Q: What are the two sequences, and where do the proteins meet?

The target, a bacterial transcriptional regulator of the BadM/Rrf2 family: MKFSAQTEYGLKAMVNLAQAKSKTKAIKVIAKEEMVSVKYLEKILNILRKFDLVESFKGTNGGYALKKPASKISVGEIVIALEGPIEPMKCVGKACCMEEACSLKSVWTLLGKQIEKTLKDIKLSHLIK

The starting minibinder: GRLRRLLREARRMAEEGIPPERYLDIVDDLNLAAYEEGEPDEIQYAANRIFIRLQAGASPEEAVRLLREFDRLLNQ

Predicted starting complex, target first:
């Protein structure tokens, strides 16, 4: 199972914001520090904003900030916002396509829940030095 | 689609020897198109890396090489 490029860049952006010294940080600064294009990062930050993980500010001192303290944001929240529910296999979270063909579905469902639990137990504040 | 059109445009400018800083916007749009068209993550990472290399001051010759390799990657 691999997480998407979007999730990787989004996690990097969230850690970057959690470490920011100022109240807000300009998208161009975040993009340069995380080595991702501004246009791509803008799409990622918009998803994070829709999930209330960041907020945006207009104006000369505009930019982005975390919506709540890094100690109140879990890595799981970020991953689910960008990736959706954790599905190690296609059938997790969906109706079983065949009763007998789904003897392994419970294994993959349990694995998905354990991955979510692990990620939700890690706070964004735990990732900053 | 849009990804391939932007790639053709960027390659044309690179092969004409135009300095990469003059078409960075096209390469940034290429990067966004790879994301929006749902290309595999390998393609999205490659597109972003090309943008970063060109933004950092790659030579026109390096730009041609990078964009040609991206085209080959797209056609696998």

A: Binder helix 2 lies against target Q6, S37, K39, Y40 and K43, offering acidic side chains to the lysines. Helix 3 shares S37 and Y40 and also covers target S4, A5, E8, Y9, M35 and V36. All structures and binding outcomes here are computed predictions, not assay measurements.

Q: The first step makes the replacements Q44V and F51Y in helix 3. What happens?

A: Predicted binding is improved, and this variant becomes the incumbent, the design that further steps build on. V44 trades a hydrogen bond to target Y40 for nonpolar contact, while Y51 stays against target S37. Binder D28 gains hydrogen bonds to the target backbone at V38 and K39. Neither replacement can be credited alone.

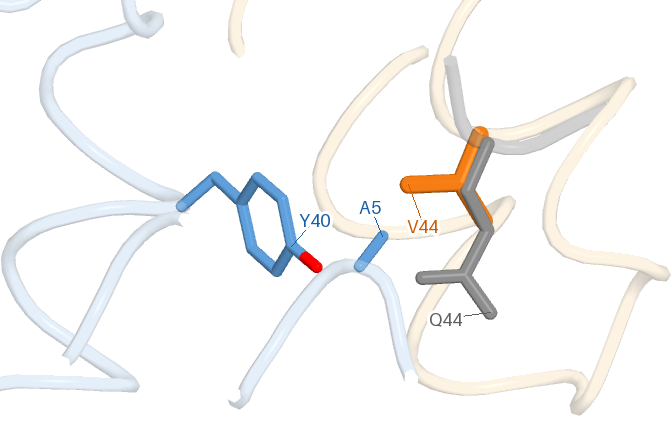
Q44V beside target A5 and Y40, with the old side chain gray, the new one orange and target residues blue. In every panel, a dashed line is a polar contact in that particular model; a bond that most other predictions lack is treated as absent in the text.

Q: What about L32R in helix 2 with I52L in helix 3?

A: The modelled interface deteriorates sharply. L32 rests against target K39 and K43, and I52 against target M35 and V36, but the variant cannot be placed reliably. Arginine may be repelled by the lysines.

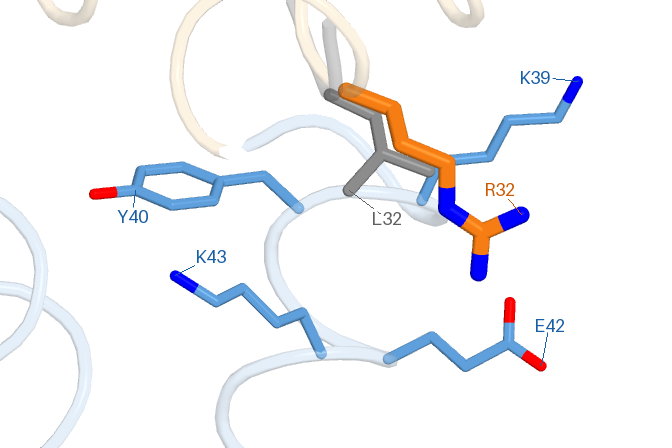
L32R near target K39, Y40, E42 and K43.

Q: And Y35A alone, in helix 2?

A: The modelled interface improves, so A35 joins the incumbent. Tyrosine hydrogen-bonds to target Q6 and touches Y40 and K43; alanine keeps only the Y40 contact. The ring's bulk perhaps costs more than its contacts repay.

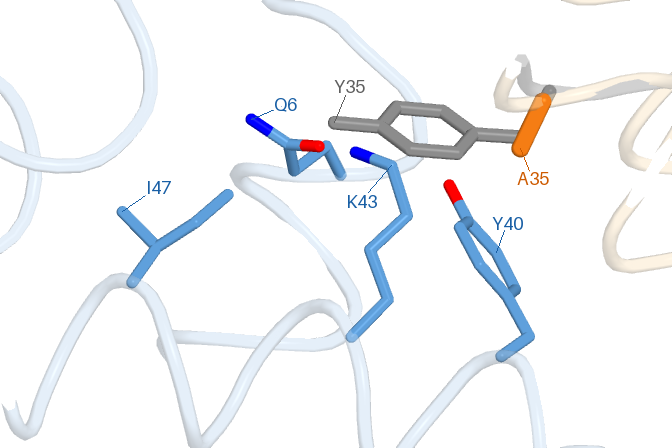
Y35A among target Q6, Y40, K43 and I47.

Q: How do D41V and Y45L fare in helix 3?

A: Predicted binding is greatly reduced, with no dependable binding arrangement. In the incumbent, D41 hydrogen-bonds to the backbone of target A5, and Y45 to target E8. Neither new side chain can make such bonds, a likely reason.

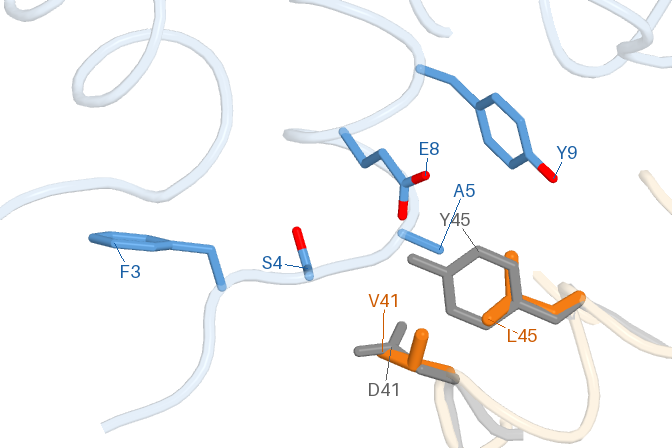
D41V and Y45L laid onto the incumbent's pose, near target S4, A5, E8 and Y9.

Q: What does N31L, in helix 2, do alongside V44Q?

A: The pair strongly reduces predicted binding. Q44 regains its hydrogen bond to target Y40, while L31 touches that ring but loses asparagine's bond to target S37. Binder L32 also slips off target K39. Leucine's shape may fit poorly here.

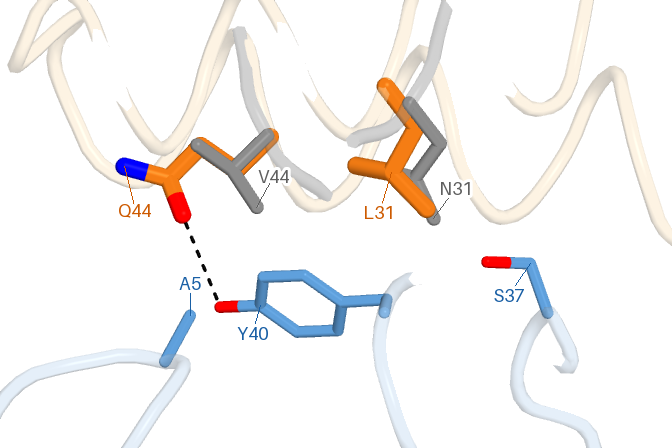
N31L and V44Q with target A5, S37 and Y40.

Q: Suppose A35V is paired with D41M?

A: The modelled interface deteriorates badly, leaving the binder's position uncertain. Methionine cannot reproduce aspartate's bond to the target A5 backbone, and branched valine may crowd target Y40 where alanine fits.

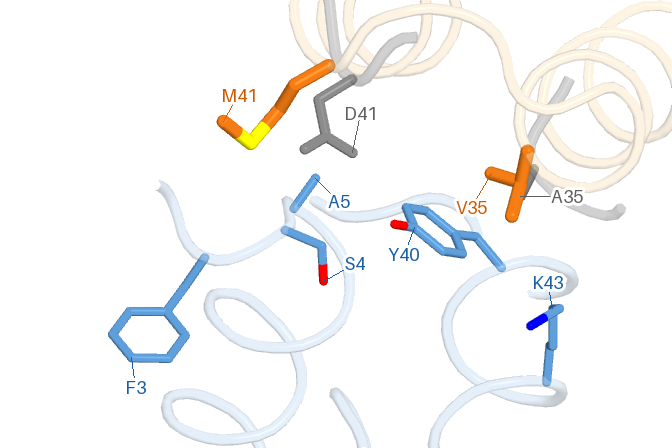
D41M and A35V near target S4, A5, Y40 and K43.

Q: What follows from L32I and V44T?

A: Predicted binding is much reduced. I32 still meets target K39 and K43, and T44 still meets target Y40, so their own contacts explain little. Elsewhere, binder E36 loses its packing against target K43, and binder N48 its bond to the target M35 backbone.

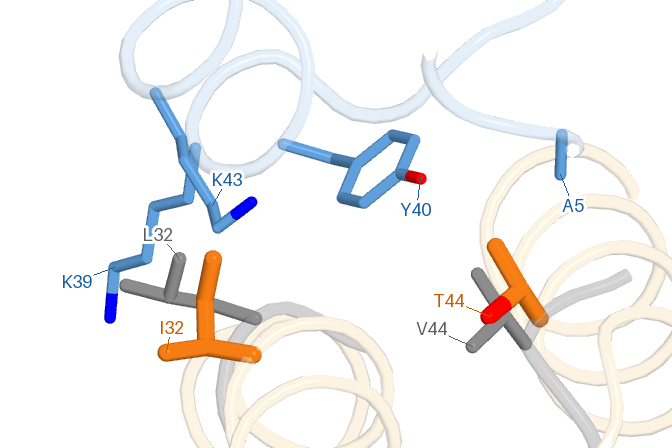
L32I and V44T beside target A5, K39, Y40 and K43.

Q: And V44S with Y45W?

A: The modelled interface deteriorates markedly. Serine only grazes target A5 and Y40, whereas valine sits against the Y40 ring. Tryptophan retains target A5 and Y9 but loses the contact and hydrogen bond with E8, suggesting that an aromatic ring alone may not suffice.

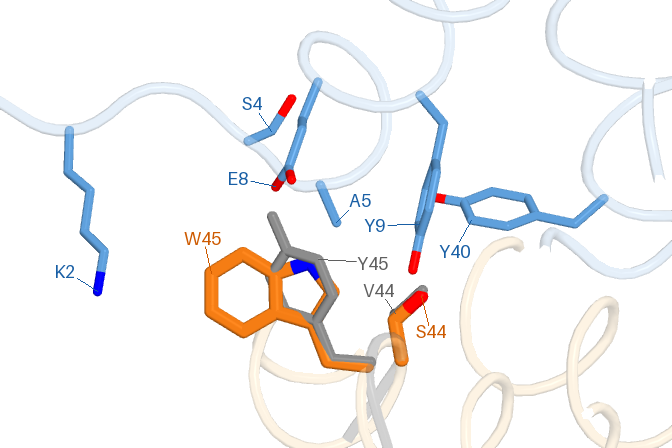
Y45W and V44S with target A5, E8, Y9 and Y40.

Q: What does I52A do by itself?

A: Predicted binding is essentially unchanged, and the incumbent keeps I52. Alanine reaches target M35 but no longer V36. Other shifts may offset each other: binder D28 gains a bond to the target V38 backbone, while binder N48 loses one to target Y9.

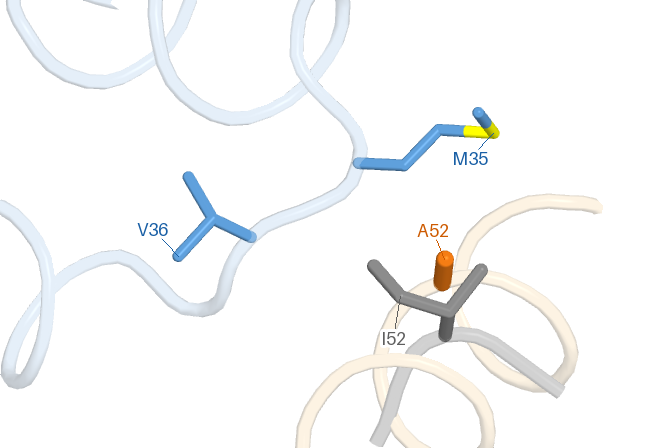
I52A next to target M35 and V36.

Q: What comes of A35W together with D41L?

A: Predicted binding is steeply reduced, and no trustworthy placement emerges. Tryptophan puts a large ring where alanine sits against target Y40, possibly crowding it. Leucine lacks the carboxylate with which D41 can accept a hydrogen bond from the target A5 backbone. Either change could be responsible.

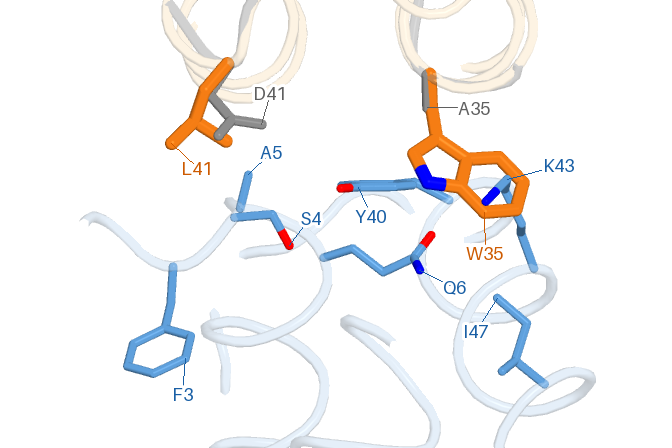
D41L and A35W laid onto the incumbent's pose, near target S4, A5, Q6, Y40 and K43.

Q: How does N31A with V44Q turn out?

A: Predicted binding is improved, and both replacements enter the incumbent. Binder A31 gives up the bond to target S37 but stays against Y40, which Q44 now both touches and hydrogen-bonds to. This variant differs from the N31L, V44Q variant only at position 31, so alanine is favored over leucine there. Its small size probably lets the helices settle around target Y40.

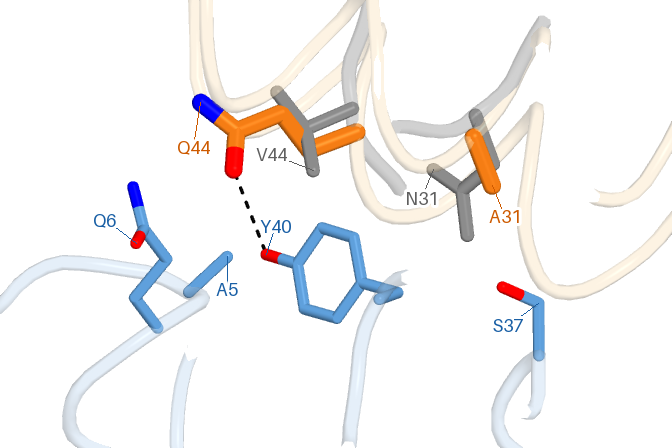
N31A and V44Q with target A5, Q6, S37 and Y40.

Q: What about the step that combines A31P and D41H?

A: The modelled interface deteriorates severely. Histidine touches target S4 but loses both the contact and the backbone bond with A5. Proline meets target S37 and Y40, yet binder L32, A35 and E36 each lose packing against a target lysine. That would fit proline distorting helix 2, though the two effects cannot be separated.

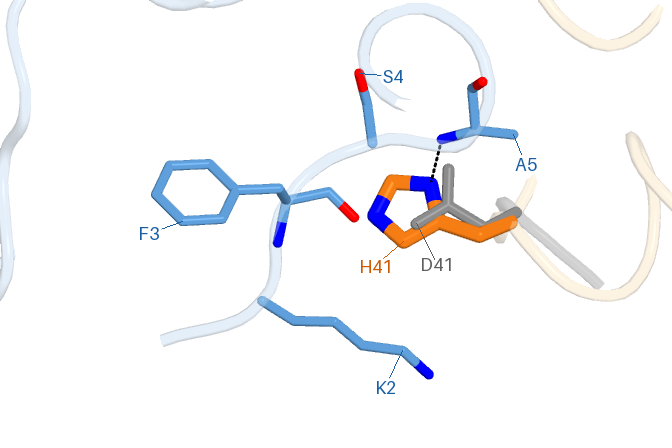
D41H beside target K2, F3, S4 and A5.

Q: And D25E, in helix 2, with I52F?

A: Predicted binding is about unchanged, so the incumbent stands. Glutamate carries the same charge as aspartate and keeps the salt bridge to target K39. Phenylalanine, like alanine before it, touches target M35 but not V36, which suggests that position 52 is fairly tolerant.

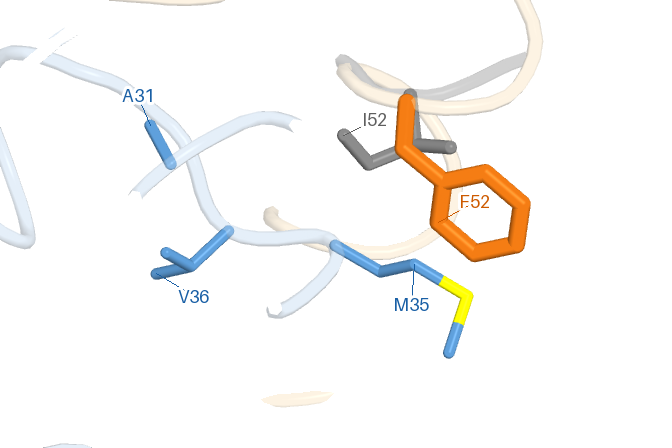
I52F near target A31, M35 and V36.

Q: How does A35E fare with N48Q, a replacement in helix 3?

A: Together they greatly reduce predicted binding. E35 adds a salt bridge to target K43, and Q48 keeps asparagine's contacts with target Y9, V36, Y40 and the S37 backbone, so neither shows an obvious defect. However, binder A31 and Q44 both lose their packing against target Y40. The longer side chains may hold the helices away from that ring.

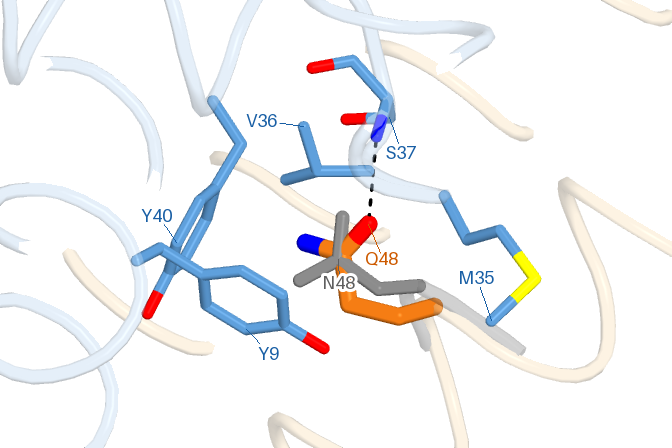
N48Q among target Y9, M35, V36, S37 and Y40.

Q: What happens with Y45I and Y51E?

A: The modelled interface deteriorates substantially. Isoleucine reaches only target A5, giving up Y9 and the bond to E8. E51 gains a hydrogen bond to target S37, but binder D28 loses its bonds to S37 and the V38 backbone, and binder D25 its salt bridge with target K39. The new glutamate may compete with D28 for the same serine.

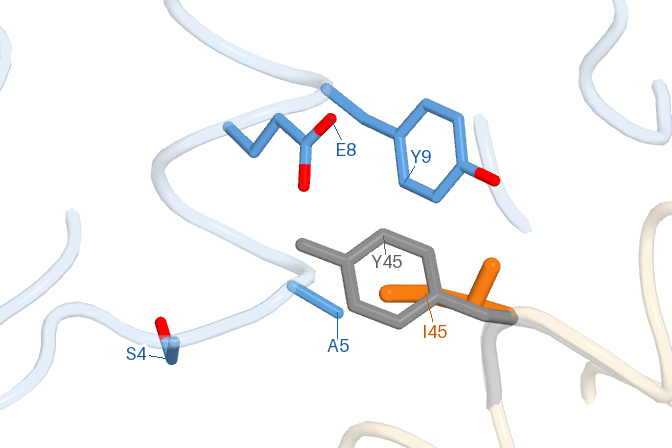
Y45I beside target S4, A5, E8 and Y9.

Q: And D41M with Y51R?

A: Predicted binding is sharply reduced, and the way the variant sits is unresolved. Methionine again removes the side chain that bonds to the target A5 backbone. Arginine replaces the ring against target S37 with a flexible positive charge, which may also contribute.

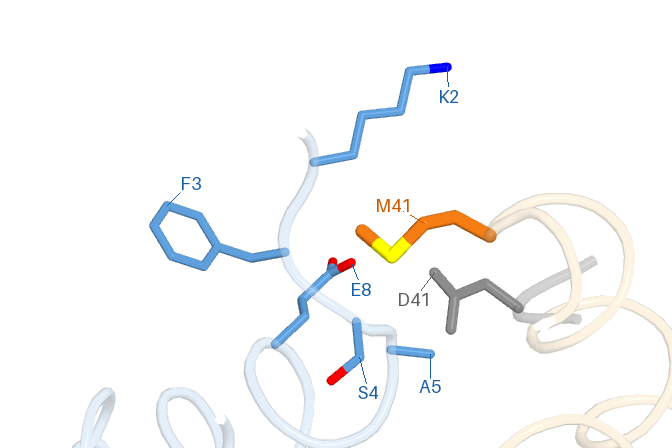
D41M near target F3, S4, A5 and E8.

Q: Which design is best overall?

A: The incumbent carrying N31A, Y35A and F51Y, with position 44 back at its starting glutamine. Its predicted binding is greatly improved over the start, and its interface is modelled with confidence.

Its sequence: GRLRRLLREARRMAEEGIPPERYLDIVDDLALAAAEEGEPDEIQYAANRIYIRLQAGASPEEAVRLLREFDRLLNQ

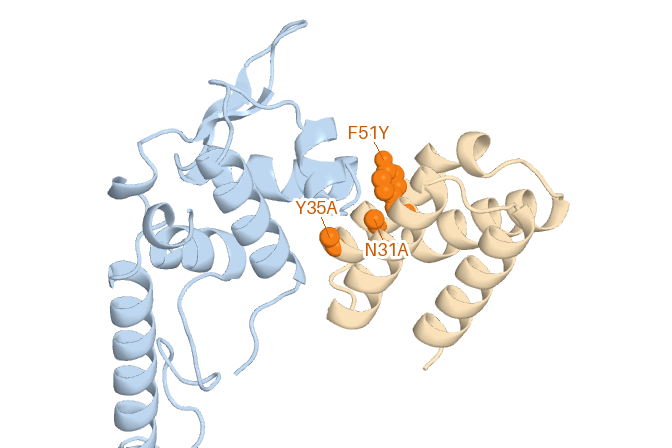
The whole final complex, with the target pale blue, the binder pale orange and the side chains that differ from the start as orange spheres.

Q: So what does this target want from a binder?

A: On helix 2, the predictions favor alanine at 31 and 35, close against target Y40, and leucine at 32 across target K39 and K43. Acidic residues surround them: binder D25 and D29 form salt bridges with target K39, E36 meets target K43, and D28 hydrogen-bonds to target S37 and the backbone that follows. Glutamate appears acceptable at 25.

On helix 3, they favor well-placed hydrogen-bonding groups: aspartate at 41 for the target A5 backbone, glutamine at 44 for target Y40, tyrosine at 45 for target E8, and asparagine at 48 for the target S37 backbone. Valine also serves at 44, tyrosine at 51 rests against target S37, and position 52 accepts isoleucine, alanine or phenylalanine beside target M35.

They disfavor leucine or proline at 31, larger side chains at 35, arginine or isoleucine at 32, serine or threonine at 44, glutamine at 48, charge at 51, and giving up D41 or Y45. Most of these cautions come from paired replacements, so the blame on any single one is an inference.